Scientist: The target is a transcriptional regulator from the Terrabacteria group, possibly just one domain of it: MRMAQTRTRELGPAARPVAVAEDLDDASAPKASGRVELPRHIRWSGPPLTYDLSDRADRARVYEQVLREGTEDDVRFYVDADQLRELWDELVLPPAVRRAWADWLGRHRREM

The starting antibody Fv, numbered sequentially along each chain, is: VH: EVQLQESGPSLVKPSQTLSLTCSVTGDSIAKSAWSWIRKFPGNKLEYMGYILPSGYTAYHPSLKSRISITRDTSKNQYYLQLNSVTTEDTATYYCARSFAGYWGQGTSVTVSS VL: DIVLTQSPATLSVTPGDSVSLSCRASQSVVLFLHWYQQKSHESPRLLIKYVSESLSGIPSRFSGSGSGTDFTLSINSVETEDFGMYFCQQNVEPPYTFGGGTKLEIK

Colleague: All the structures and binding effects here come from computation, not measurement.

Scientist: What does isoleucine in place of L:Val92, in the light chain, do?

Colleague: It is predicted to be tolerated, with no real gain, so the starting design remains the incumbent. The backbone hydrogen bond to target Arg98 persists. Isoleucine reaches target Ala102, but L:Val30 loses its contact there, which suggests an even trade.

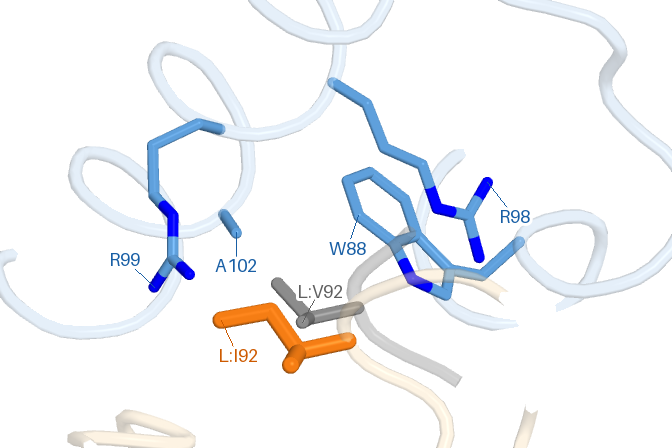
Isoleucine replaces L:Val92 near Arg98 and Ala102, with the old side chain gray, the new one orange and target residues blue. Only one of the repeated predictions is pictured each time, with dashes for its possible hydrogen bonds; the discussion ignores those that don't recur across predictions.

Scientist: And isoleucine in place of the heavy chain's H:Tyr50, with arginine in place of L:Tyr50?

Colleague: That design is predicted to bind far worse. H:Tyr50 has no stable target contact, while L:Tyr50 makes a backbone hydrogen bond to target Arg109. The variant has no reliable pose. Repulsion between arginines is plausible, but either substitution could be responsible.

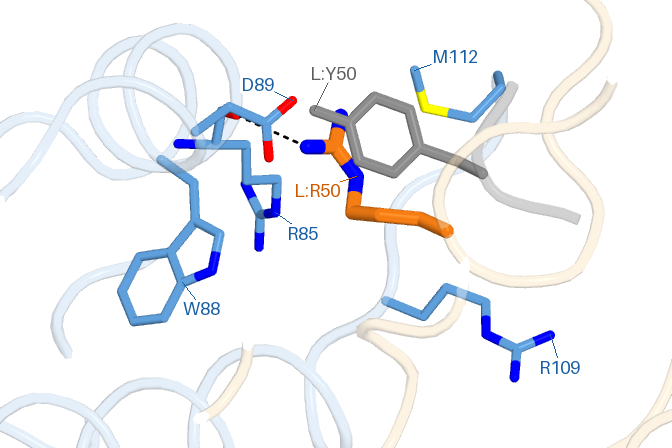
Arginine replaces L:Tyr50, shown with target Arg85, Trp88 and Arg109.

Scientist: What about tyrosine in place of H:Ser32 and alanine in place of H:Tyr56?

Colleague: Predicted binding hardly changes, and neither is kept. The serine only grazes target Glu90, whereas tyrosine packs against target Arg56. Alanine gives up packing on target Val92, so a gain and a loss may cancel.

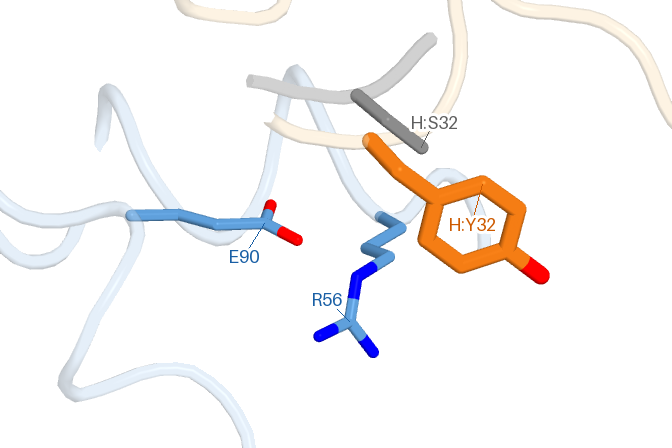
Tyrosine replaces H:Ser32, shown with target Arg56 and Glu90.

Scientist: Tyrosine in place of both H:Leu52 and L:Phe32?

Colleague: The pair is predicted to be severely damaging. The leucine rests on target Glu90 and Val92, and the phenylalanine on the helical residues Trp88, Ala102 and Leu105. No dependable pose remains. Extra bulk or a buried hydroxyl may fit these spots poorly.

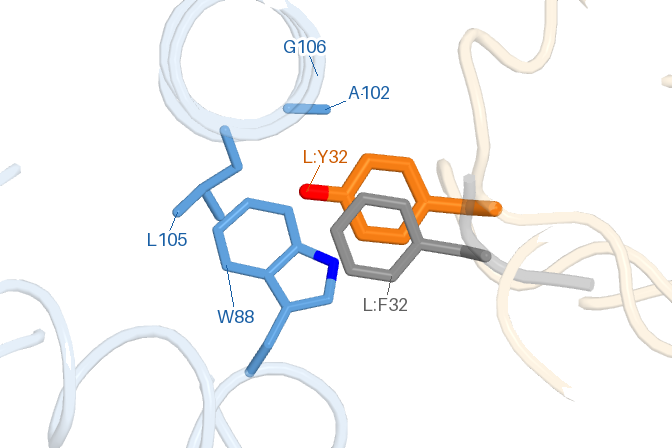
Tyrosine replaces L:Phe32, shown with target Trp88, Ala102 and Leu105.

Scientist: How about tyrosine in place of L:Gln27 and glutamine in place of L:Val29?

Colleague: Much worse binding is predicted. L:Gln27 hydrogen-bonds to target Arg99, which L:Val29 scarcely touches, and the variant cannot be placed with confidence. The valine may support the CDR-L1 loop from within, though the two effects cannot be separated.

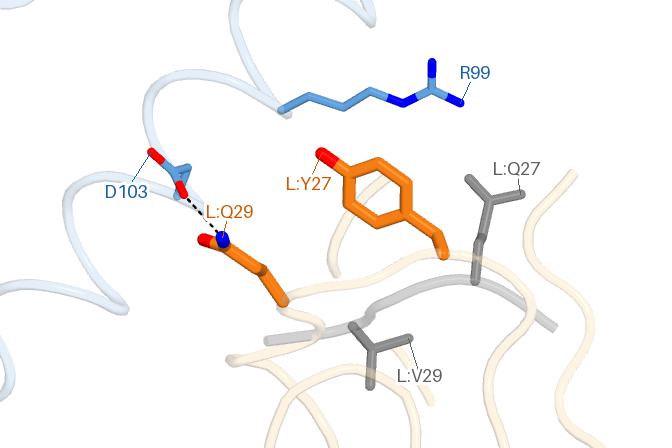
Tyrosine replaces L:Gln27 and glutamine replaces L:Val29, shown with target Arg99 and Asp103.

Scientist: Suppose we combine tyrosine in place of H:Ser32 with asparagine in place of L:Val29?

Colleague: This is predicted to be very damaging. Both original residues only brush the target, and the new pose is uncertain. Since that tyrosine appears in an earlier tolerated design, suspicion falls on making L:Val29 polar.

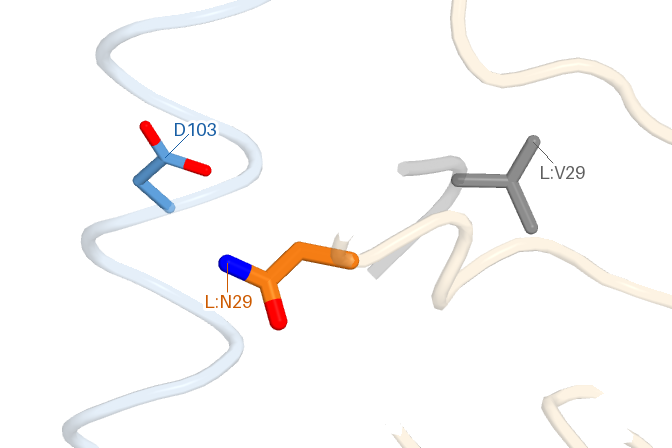
Asparagine replaces L:Val29 near target Asp103, with the variant overlaid on the earlier design's pose.

Scientist: Methionine in place of L:Ser28?

Colleague: On its own, it is predicted to bind far worse. The serine's backbone hydrogen-bonds to target Arg99, and the variant has no trustworthy pose. Methionine could make the same bond, so the contacts don't explain the loss.

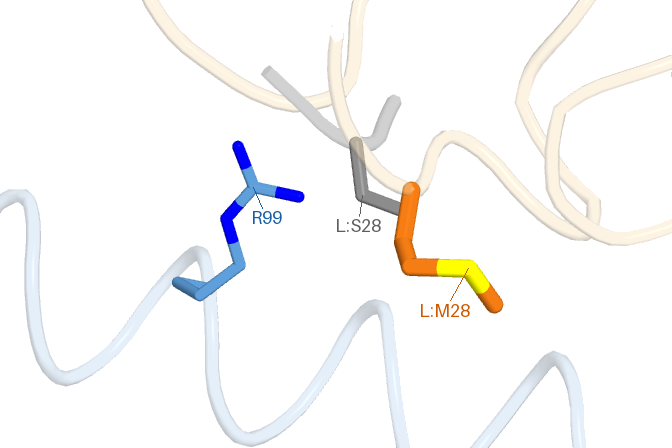
Methionine replaces L:Ser28, shown with target Arg99.

Scientist: What happens with glycine in place of L:Ser52?

Colleague: It is predicted to be tolerated but no better, so the incumbent stays. Serine's marginal contact with target Arg109 disappears, apparently at little cost.

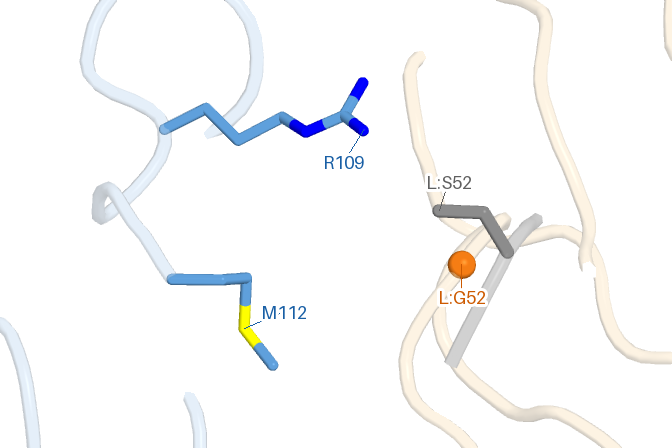
Glycine replaces L:Ser52, shown with target Arg109 and Met112.

Scientist: And lysine in place of both L:Val30 and L:Tyr50?

Colleague: That design is predicted to bind much worse. The valine packs on target Ala102 and the tyrosine's backbone bonds to Arg109, but no convincing pose survives. Added positive charge probably suits this arginine-rich surface badly, consistent with the design carrying L:Arg50.

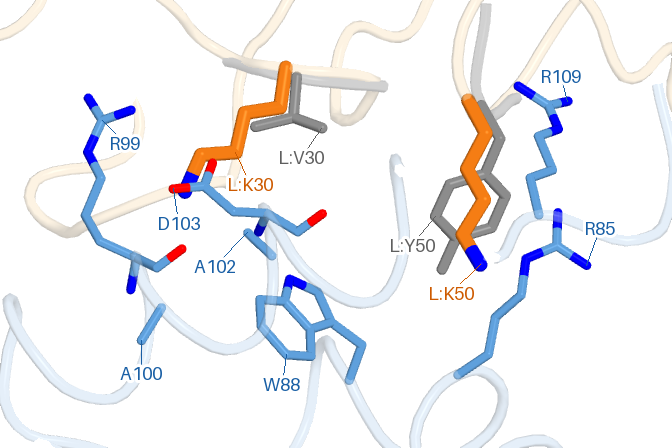
Lysines replace L:Val30 and L:Tyr50 near target Ala102 and Arg109, with the variant overlaid on the earlier design's pose.

Scientist: Tryptophan in place of both L:Glu53 and L:Asn91?

Colleague: They are predicted to be highly damaging together. The glutamate forms a salt bridge with target Arg109, and the asparagine makes backbone hydrogen bonds to Trp88 and Arg98. The variant's pose is unreliable; lost charge, crowding or both could be why.

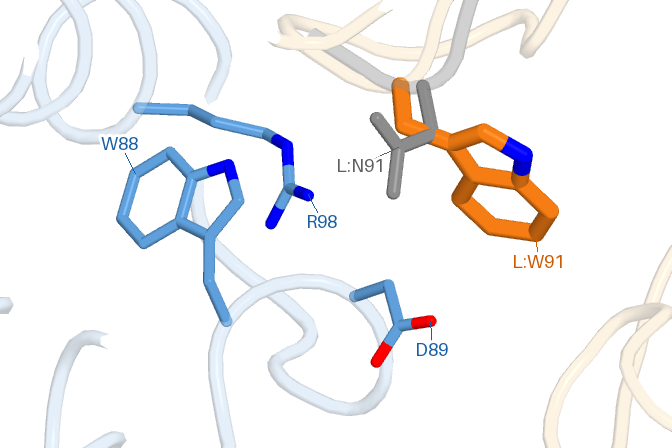
Tryptophan replaces L:Asn91, shown with target Trp88, Asp89 and Arg98.

Scientist: What about aspartate in place of L:Gln27?

Colleague: The prediction is neutral, and it isn't kept. The hydrogen bond to target Arg99 becomes a salt bridge. Perhaps the cost of pulling water off the charges offsets their attraction.

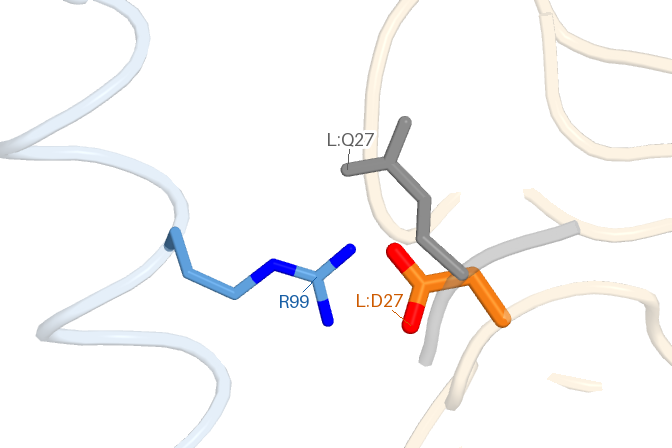
Aspartate replaces L:Gln27, shown with target Arg99.

Scientist: Arginine in place of H:Ser32, with aspartate in place of H:Ser54?

Colleague: This design is predicted to bind better and becomes the incumbent. The serines only skim target Glu90 and Arg61, respectively. Aspartate now forms salt bridges with target Arg9 and Arg61, and the new arginine packs on Arg56 despite their like charges. H:Ala33 also gains packing on Glu90, and L:Asn91 on Asp89. Charge pairing is an appealing explanation, but neither substitution is isolated.

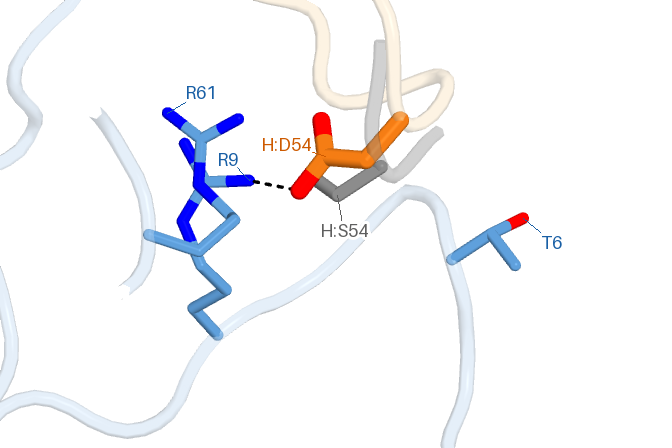
Aspartate replaces H:Ser54, shown with target Arg9 and Arg61.

Scientist: On that background, glycine in place of H:Ala33 and isoleucine in place of L:Leu31?

Colleague: The pair is predicted to be advantageous, and both carry forward. Where alanine packs on target Glu90, glycine makes a backbone hydrogen bond, perhaps because losing the methyl allows a closer approach. Isoleucine keeps leucine's packing on target Gly106 and Arg109. Either or both may contribute.

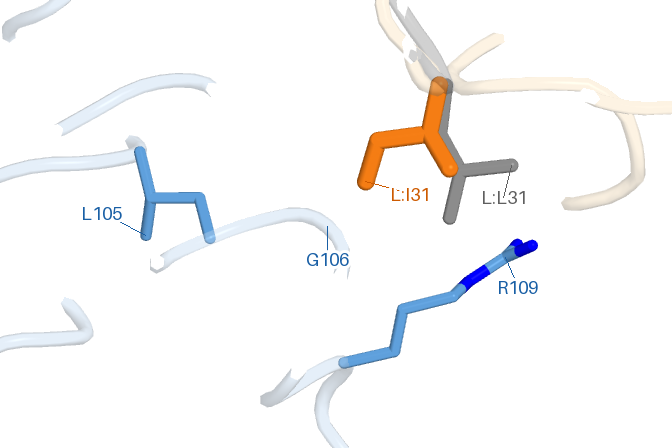
Isoleucine replaces L:Leu31, shown with target Leu105, Gly106 and Arg109.

Scientist: And tyrosine in place of H:Arg32?

Colleague: Better binding is predicted, making this the incumbent. Tyrosine keeps the packing on target Arg56 without bringing a positive charge close to it. That relief seems to outweigh the loss of H:Lys31's salt bridge with target Asp55.

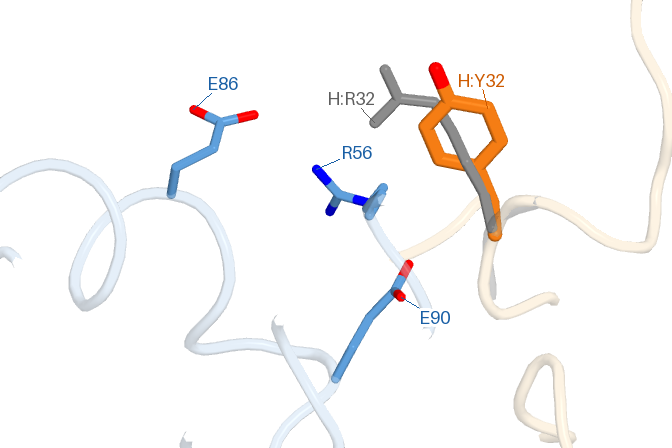
Tyrosine replaces H:Arg32, shown with target Arg56, Glu86 and Glu90.

Scientist: What of arginine in place of H:Tyr32, with isoleucine in place of L:Val51?

Colleague: That is predicted to bind worse, so the incumbent stands. Isoleucine packs on target Arg109, which valine hardly reaches, and H:Tyr56 gains contact with Arg9. But the like charge returns beside Arg56, the probable cause given the preceding comparison.

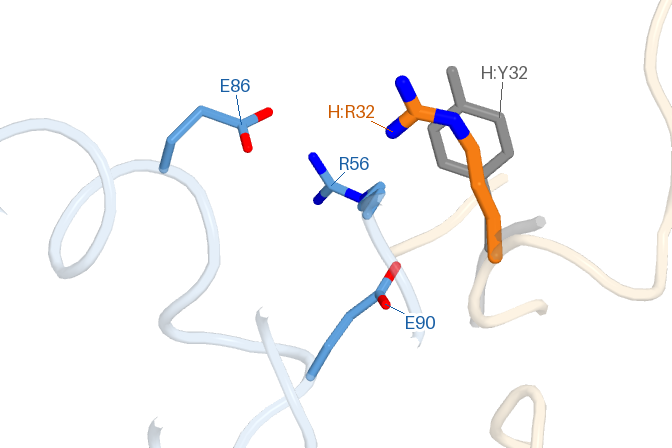
Arginine replaces H:Tyr32, shown with target Arg56, Glu86 and Glu90.

Scientist: Arginine in place of H:Ser98, with tryptophan in place of L:Asn91?

Colleague: The combination is predicted to be severely damaging. Serine lightly touches target Asp89 and Glu90, while arginine hydrogen-bonds to Asp89's backbone. Tryptophan packs on Asp89 and keeps the backbone bond to Arg98, but loses asparagine's hydrogen bonds to Trp88 and Asp89. H:Tyr32 also loses Arg56, and H:Gly33 and H:Leu52 lose Glu90, suggesting that the added bulk displaces the heavy chain.

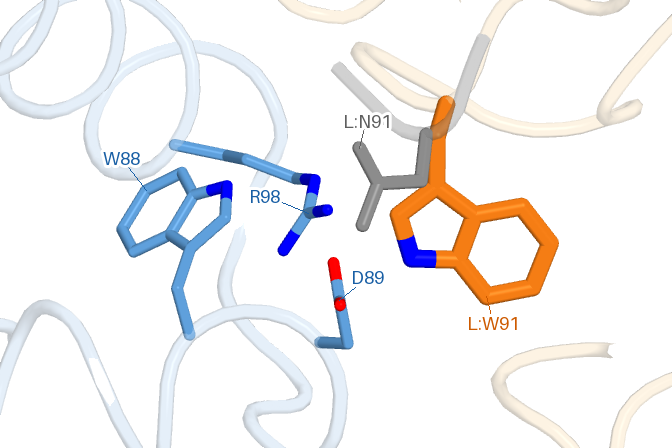
Tryptophan replaces L:Asn91, shown with target Trp88, Asp89 and Arg98.

Scientist: Which design comes out best overall?

Colleague: The one carrying H:Tyr32, H:Gly33, H:Asp54 and L:Ile31. It has a confidently modelled interface and is predicted to bind far better than the start: VH: EVQLQESGPSLVKPSQTLSLTCSVTGDSIAKYGWSWIRKFPGNKLEYMGYILPDGYTAYHPSLKSRISITRDTSKNQYYLQLNSVTTEDTATYYCARSFAGYWGQGTSVTVSS VL: DIVLTQSPATLSVTPGDSVSLSCRASQSVVIFLHWYQQKSHESPRLLIKYVSESLSGIPSRFSGSGSGTDFTLSINSVETEDFGMYFCQQNVEPPYTFGGGTKLEIK

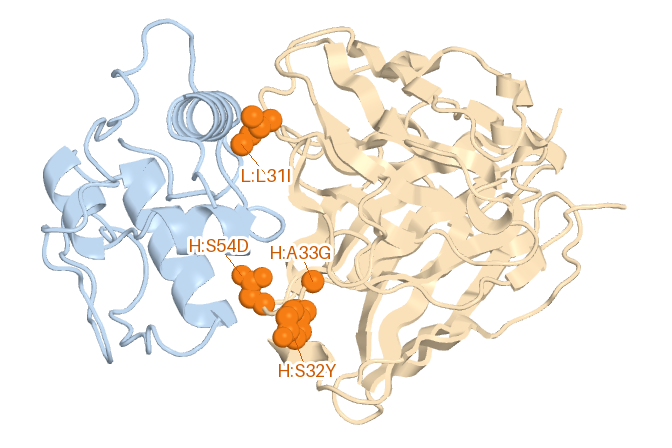
The whole final complex, with the target pale blue, the binder pale orange and side chains that differ from the start as orange spheres.

Scientist: So what does this target want from a binder?

Colleague: The predictions favor acidic or neutral partners for its arginines. In the final model, H:Asp54 pairs with Arg7 and Arg61, L:Glu53 with Arg85, and L:Glu93 with Arg99, while an uncharged ring at H:32 lies against Arg56.

They also favor nonpolar packing along the target's helices: L:Phe32 on Trp88, Ala102 and Leu105, L:Val30 on Ala102, and L:Ile31 on Gly106 and Arg109. The Asp89–Glu90 loop takes packing from H:Phe99 and H:Leu52, and hydrogen bonds from the compact H:Gly33 and L:Asn91. L:Asn91, L:Val92 and L:Tyr96 hold Arg98 through hydrogen bonds.

The predictions argue against arginine rather than tyrosine at H:32, and against methionine at L:28. Positive charge at L:50, polar residues at L:29 and tryptophan at L:91 also look worth avoiding, although each appears only alongside another substitution.